Scientist: The target is a methylated-DNA-[protein]-cysteine S-methyltransferase DNA binding domain-containing protein.

Its sequence is: MAKSRSDEQLTYDVFDTDMGWVAIVGGDQGIVRASLPEATPETALDFVQPEVSMAIHSPDEYVDARMLIAAYCAGEAVDLTNIPIDTRDATPFTRNAWEACRSIPAGETRSYGWLAEQAGNVKAARGAGQAMARNKLALLVPCHRVVSSTGALHGFGGAGLPLKSRLLGMEANR

The starting minibinder is: SSLKEKVEEYAKKNPMFKKYVEMFKEFVDDEELFIKMAGNLLRRAIEVGGDDKKIEEIANEMMDKVIMAPDEELNKLFDN

The predicted pose of the binder on its target:
């Protein structure tokens, strides 16, 4: 059996992008926390608590992830699904929802009903909403691409309505 | 007229209100809870003079509560 996460030394980086500061925390199997772009490095680091308080600052481990995220935040058409993530601590439903969300191409959106169906329960739209609101892996799990079937926007997952609209607009213009 | 009828009539007049009431239906299967939510939004929409931005803010506050509440607490959110 693989080791539990509790035996792993976590590491992190925090870096500036065209959209603000992003913080990421990772272990042996990939990134476990990622912030949205924030106004200051301190607010980005707050988003990745408590994991960052147990992590060693190790920017050299994150050169590739940092380059891809920064390019995405600059509006470039890059594929963030190549960045390894570690979702072992998520429930099976939440993990499935995050994986399905990750499969949504930039420039496209899906409904919460679709996400619930992908996660294994077509009647769990509220559960899919909870999974997006609890998204611990901002940008890497692109919760901004999940919208209501009526076109109403909801600014959960830390993105707020202005950032969600900005990300969707940026992706549609490529 | 009934609360449901008042909600339907206002939805004809205010597209932002209509959009969010329909979003509530996507997440809430319980008819009683849905009517409580729609009535709450209606009352508050009237209080803010039908302002689209304020309706959107109120609806998002309400959706945050619905999405984050434990299943067993859901029907109590709008009893007050």
């Amino acid at each position: 059996m693989a080791k539990s996460r509790s035996d792993e030394q976590l590491t992190y980086d925090v870096f500036d992008t065209d959209m603000g500061w992003v913080a990421i925390v990772g272990g042996d199997q990939g990134i476990v926390r990622a912030s949205l772009p924030e106004a200051t490095p301190e607010t980005a680091l707050d988003f990745v608590q408590p994991e960052v308080s147990m992590a060693i600052h190790s920017p050299d481990e994150y050169v590739d992830a940092r380059m891809l995220i920064a390019a995405y935040c600059a509006g470039e058409a890059v594929d963030l699904t190549n960045i390894p993530i570690d979702t072992r601590d998520a429930t099976p439903f939440t993990r499935n929802a995050w994986e399905a969300c990750r499969s949504i191409p930039a420039g496209e959106t899906r409904s919460y009903g679709w996400l619930a169906e992908q996660a294994g329960n077509v009647k769990a739209a509220r559960g899919a909403g909870q999974a997006m609101a609890r998204n611990k892996l901002a940008l890497l799990v692109p919760c901004h691409r999940v919208v209501s079937s009526t076109g109403a926007l909801h600014g959960f997952g830390g993105a707020g309505l202005p950032l969600k609209s900005r990300l969707l607009g940026m992706e549609a213009n490529r | 007229s009934s609360l449901k009828e008042k909600v339907e009539e206002y939805a004809k007049k205010n597209p932002m209100f209509k959009k969010y009431v329909e979003m509530f239906k996507e997440f809430v299967d319980d008819e009683e809870l849905f009517i409580k939510m729609a009535g709450n939004l209606l009352r508050r929409a009237i209080e803010v003079g039908g302002d689209d931005k304020k309706i959107e803010e109120i609806a998002n506050e309400m959706m945050d509560k619905v999405i984050m509440a434990p299943d067993e607490e859901l029907n109590k959110l709008f009893d007050n």

All structures and binding effects here are computed predictions, not experimental measurements.

What happens when the binder's lysine 19 goes to asparagine and phenylalanine 27 to tyrosine?

Colleague: A large predicted loss. In the parent sequence, Lys19 hydrogen-bonds through its backbone to target Thr150, and Phe27 rests against target Tyr112, Ala125 and Arg126. The new design cannot be placed reliably, so neither swap can be singled out, and neither is kept.

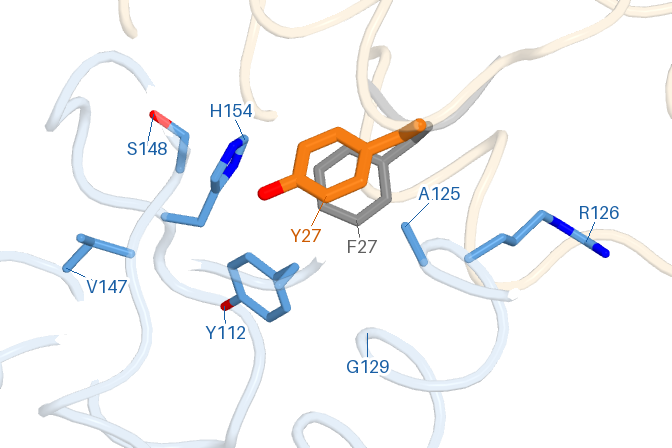
Phenylalanine 27 to tyrosine, with the old side chain gray, the new one orange, and target residues including Tyr112, Ala125 and Arg126 blue. Throughout, dashed lines are the polar contacts of just the one model drawn; the description keeps to bonds found in a majority of the models.

Scientist: How about glutamate 26 to aspartate with phenylalanine 27 to leucine?

Colleague: That design is predicted to bind more weakly, so it is dropped. Glu26 hydrogen-bonds to the backbone of target Ser149, whereas Asp26 only grazes the target, perhaps because it is too short. Leu27 keeps just the contact with target Tyr112, and binder Lys19 and Tyr20 lose hydrogen bonds too.

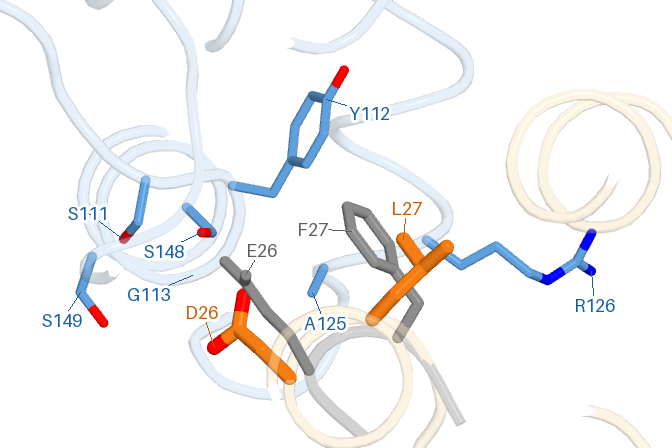
Glutamate 26 to aspartate and phenylalanine 27 to leucine, near target Tyr112, Arg126 and Ser149.

Scientist: And glutamate 26 to tryptophan with methionine 63 to lysine?

Colleague: The predicted loss is large, and the parent sequence stays. Glu26 sits against target Ser148 and Met63 against target His154. Added bulk or positive charge may fit poorly there, but no dependable structure emerges to show it.

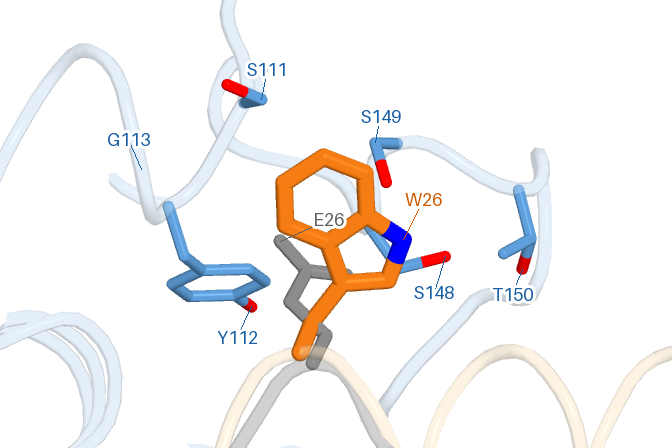
Glutamate 26 to tryptophan, overlaid on the parent's pose beside target Tyr112, Ser148 and Ser149.

Scientist: What about lysine 19 to methionine and methionine 23 to phenylalanine?

Colleague: A predicted gain, making this the parent sequence. Phe23 keeps methionine's contacts with target Ser148, Ala152 and His154 and adds Tyr112, suggesting that a flat ring fills this space better. Met19 still touches target Ala152 but lacks the backbone bond to Thr150. Either swap could be responsible.

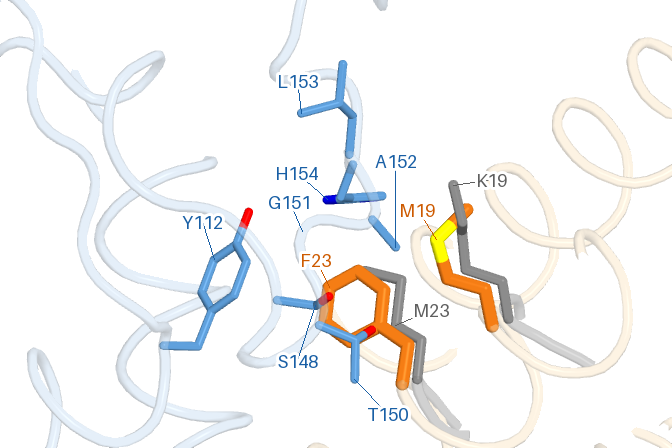
Methionine 23 to phenylalanine and lysine 19 to methionine, with target Tyr112, Ala152 and His154.

Scientist: Suppose we change phenylalanine 23 to tryptophan and isoleucine 67 to valine?

Colleague: It is predicted to bind more weakly, so neither swap stays. Trp23 adds target Leu153, while Val67 trades target Gly129 for Phe156. Elsewhere, binder Asn60 loses its bond to target Gly155, and binder Val66 stops resting on target Arg126, which may outweigh the additions.

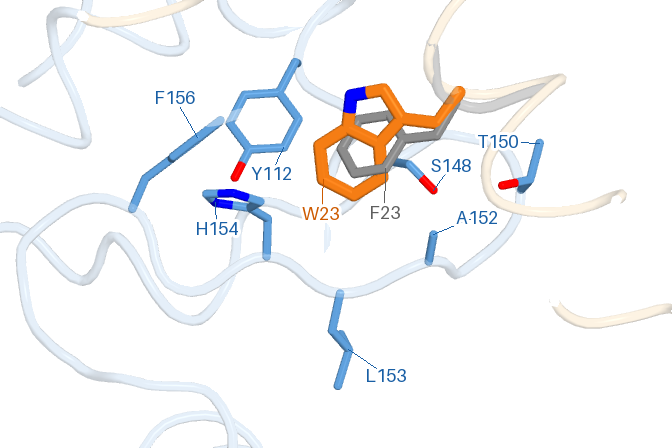
Phenylalanine 23 to tryptophan, among target Tyr112, Leu153, His154 and Phe156.

Scientist: And phenylalanine 23 to tryptophan with aspartate 29 to serine?

Colleague: Again a predicted loss, also discarded. Ser29, in a binder loop, gives up a faint contact with target Lys123. Trp23 again reaches target Leu153, and binder Val66 again loses its packing against target Arg126. The repetition suggests tryptophan is too bulky, though it never appears alone.

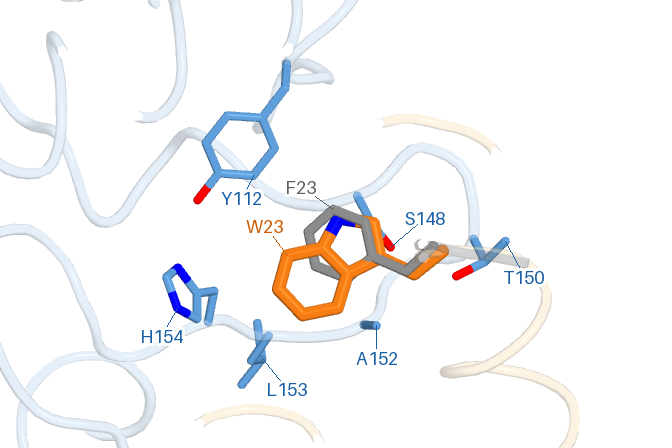
Phenylalanine 23 to tryptophan, beside target Tyr112, Ser148 and Leu153.

Scientist: What do phenylalanine 27 to aspartate and methionine 63 to leucine do?

Colleague: They bring a large predicted loss and are set aside. No trustworthy placement emerges. Phe27 lies against target Tyr112, Ala125, Arg126 and Gly129, where burying a charge could be costly, but Leu63 might also sit badly against target His154.

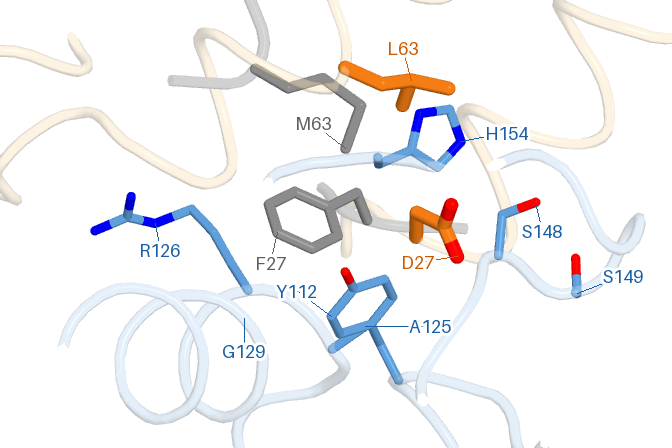
Phenylalanine 27 to aspartate and methionine 63 to leucine, with target Tyr112, Arg126 and His154.

Scientist: How do tyrosine 20 to phenylalanine and asparagine 60 to methionine fare?

Colleague: Predicted binding is about unchanged, so the parent sequence stands. The swaps remove hydrogen bonds to the target backbone at Leu153 and Gly155, and both new side chains lean on target His154. New bonds from binder Glu26 and Glu56 to target Ser148 and His154, respectively, may compensate.

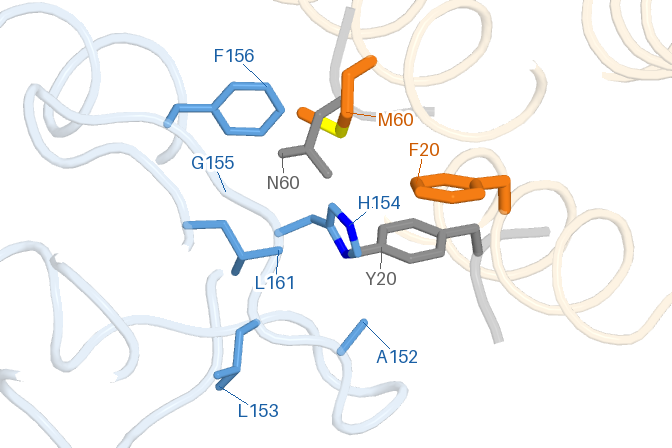
Asparagine 60 to methionine and tyrosine 20 to phenylalanine, along target Leu153, His154 and Gly155.

Scientist: What about methionine 19 to phenylalanine with isoleucine 67 to valine?

Colleague: That design is predicted to bind far more weakly and is dropped. Met19 normally touches target Ala152, and Ile67 covers target Gly129 and Gln130. Val67 has now appeared in two weaker designs, but with the new arrangement uncertain, the cause stays open.

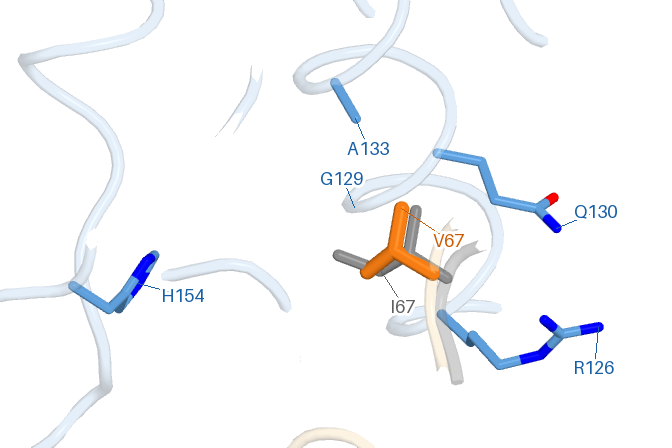
Isoleucine 67 to valine, facing target Gly129, Gln130 and Ala133.

Scientist: And glutamate 56 to aspartate with proline 70 to valine?

Colleague: A large predicted loss, so neither carries forward. Glu56 lies against target Leu161, while Pro70 only brushes target Arg126. The design has no reliable bound structure, and those modest contacts don't explain the result.

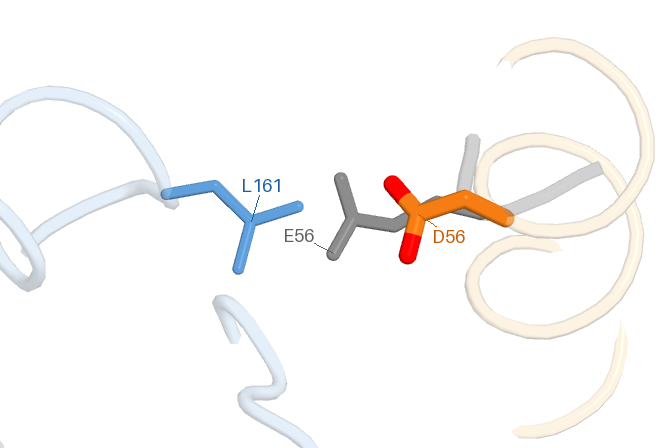
Glutamate 56 to aspartate, next to target Leu161.

Scientist: What follows from glutamate 26 to alanine and proline 70 to glutamate?

Colleague: Another large predicted loss, leaving the parent sequence in place. Alanine cannot make Glu26's side-chain hydrogen bonds to target Ser149, and removing proline may loosen the binder's loop. Both are inferences, since the design finds no convincing position.

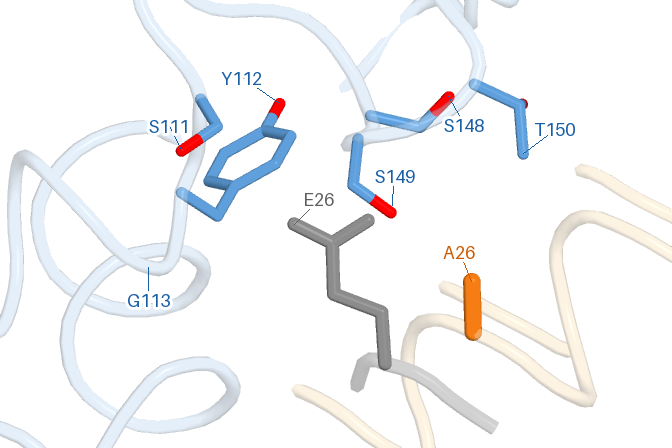
Glutamate 26 to alanine, near target Ser148, Ser149 and Thr150.

Scientist: How about asparagine 60 to histidine and alanine 69 to lysine?

Colleague: The pair is predicted to bind more weakly and isn't kept. His60 bonds to the target backbone at Leu153 instead of Gly155, while Lys69 preserves the backbone bond to target Arg126. Binder Glu56 leaves target Leu161, but other contacts form, so the explanation is unclear.

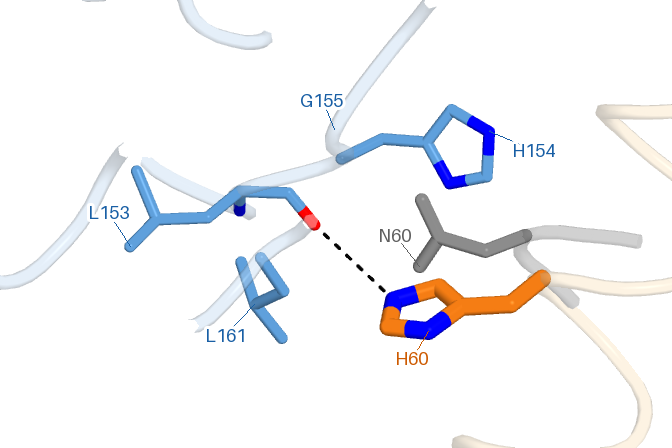
Asparagine 60 to histidine, with target Leu153, His154, Gly155 and Leu161.

Scientist: And glutamate 26 to serine with methionine 63 to threonine?

Colleague: The predicted loss is large, and both are discarded. Ser26 loses the bonds to target Ser149 and merely skims Ala125. Thr63 still meets target His154, but binder Met19 and Tyr20 leave target Ala152, suggesting a looser hold on that loop.

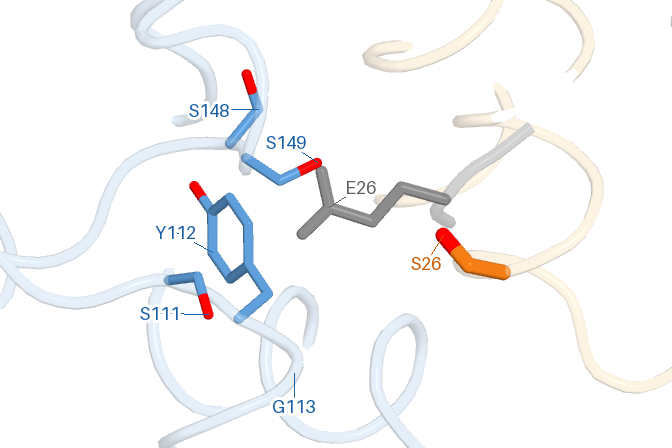
Glutamate 26 to serine, beside target Tyr112, Ser148 and Ser149.

Scientist: What about glutamate 57 to leucine and methionine 63 to isoleucine?

Colleague: This design is predicted to bind more tightly and becomes the parent sequence. Glu57 has no lasting target contact, whereas Leu57 reaches target Gly158. Ile63 keeps methionine's contact with target His154. Extra nonpolar contact or isoleucine's stiffer shape could help, but their effects cannot be separated.

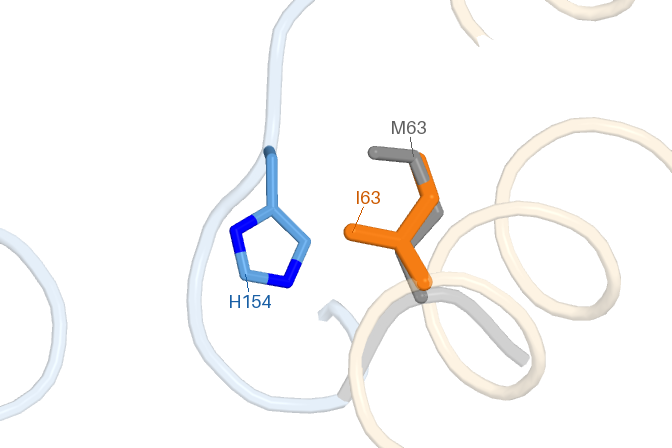
Methionine 63 to isoleucine, with target His154.

Scientist: And phenylalanine 27 to leucine with alanine 69 to glutamine?

Colleague: A predicted gain, so both join the parent sequence. Leu27 gives up the ring's packing and forms a backbone-to-backbone hydrogen bond with target Arg126, while Gln69 retains its own backbone bond there. The contacts don't settle which swap helps. Leucine's earlier loss may therefore reflect the accompanying Asp26 or the different parent.

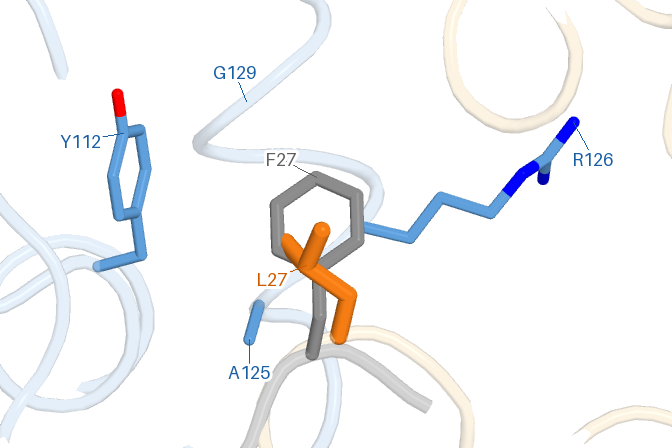
Phenylalanine 27 to leucine, among target Tyr112, Ala125, Arg126 and Gly129.

Scientist: What do leucine 41 to phenylalanine and methionine 68 to lysine do?

Colleague: Predicted binding stays about level, and neither is adopted. Position 41 makes no consistent target contact either way. Lys68 loses methionine's contact with target Phe156, perhaps offset by binder Asn60 now touching target Gly157.

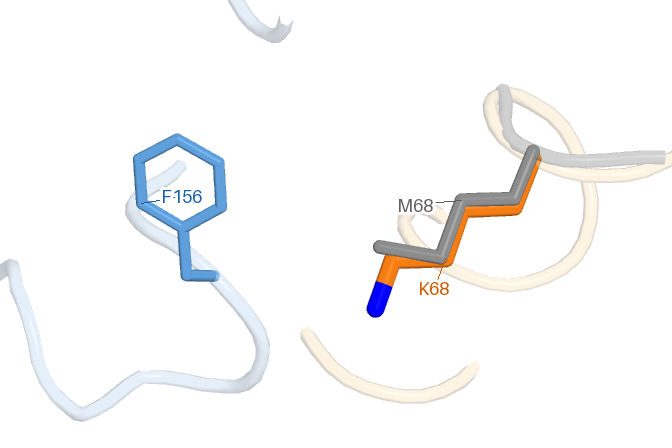
Methionine 68 to lysine, near target Phe156.

Scientist: Which design comes out best overall?

Colleague: The one carrying Met19, Phe23, Leu27, Leu57, Ile63 and Gln69. It is predicted to bind far more tightly than the start, with a confidently modelled interface.

Its sequence is: SSLKEKVEEYAKKNPMFKMYVEFFKELVDDEELFIKMAGNLLRRAIEVGGDDKKIELIANEMIDKVIMQPDEELNKLFDN

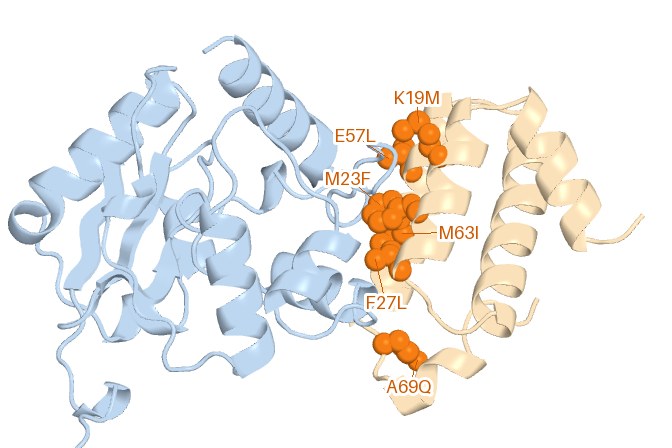
The whole final complex, with the target pale blue, the binder pale orange, and side chains that differ from the start as orange spheres.

Scientist: So what does this target want from a binder?

Colleague: The predictions favor two helices gripping the target loop around His154. On one, they favor methionine at 19 against target Ala152, phenylalanine at 23 between target Tyr112 and His154, and glutamate at 26, long enough to hydrogen-bond to target Tyr112, Gly113 and Ser149. On the other, nonpolar Ile63 and Ile67 cover target His154 and Gln130, respectively, while polar Asn60 and Asp64 hydrogen-bond to the loop.

Target Arg126 is another anchor, held by the binder's backbone at 27, 66 and 69, a salt bridge from Asp71 and packing from Leu74. Binder positions 20, 60 and 68 tolerate some change.

The predictions argue against replacing binder Glu26 or Pro70, and against asparagine or phenylalanine at 19, tryptophan at 23, tyrosine or aspartate at 27, lysine, threonine or leucine at 63, and valine at 67. Every swap comes paired with another, so each single-position preference remains an inference.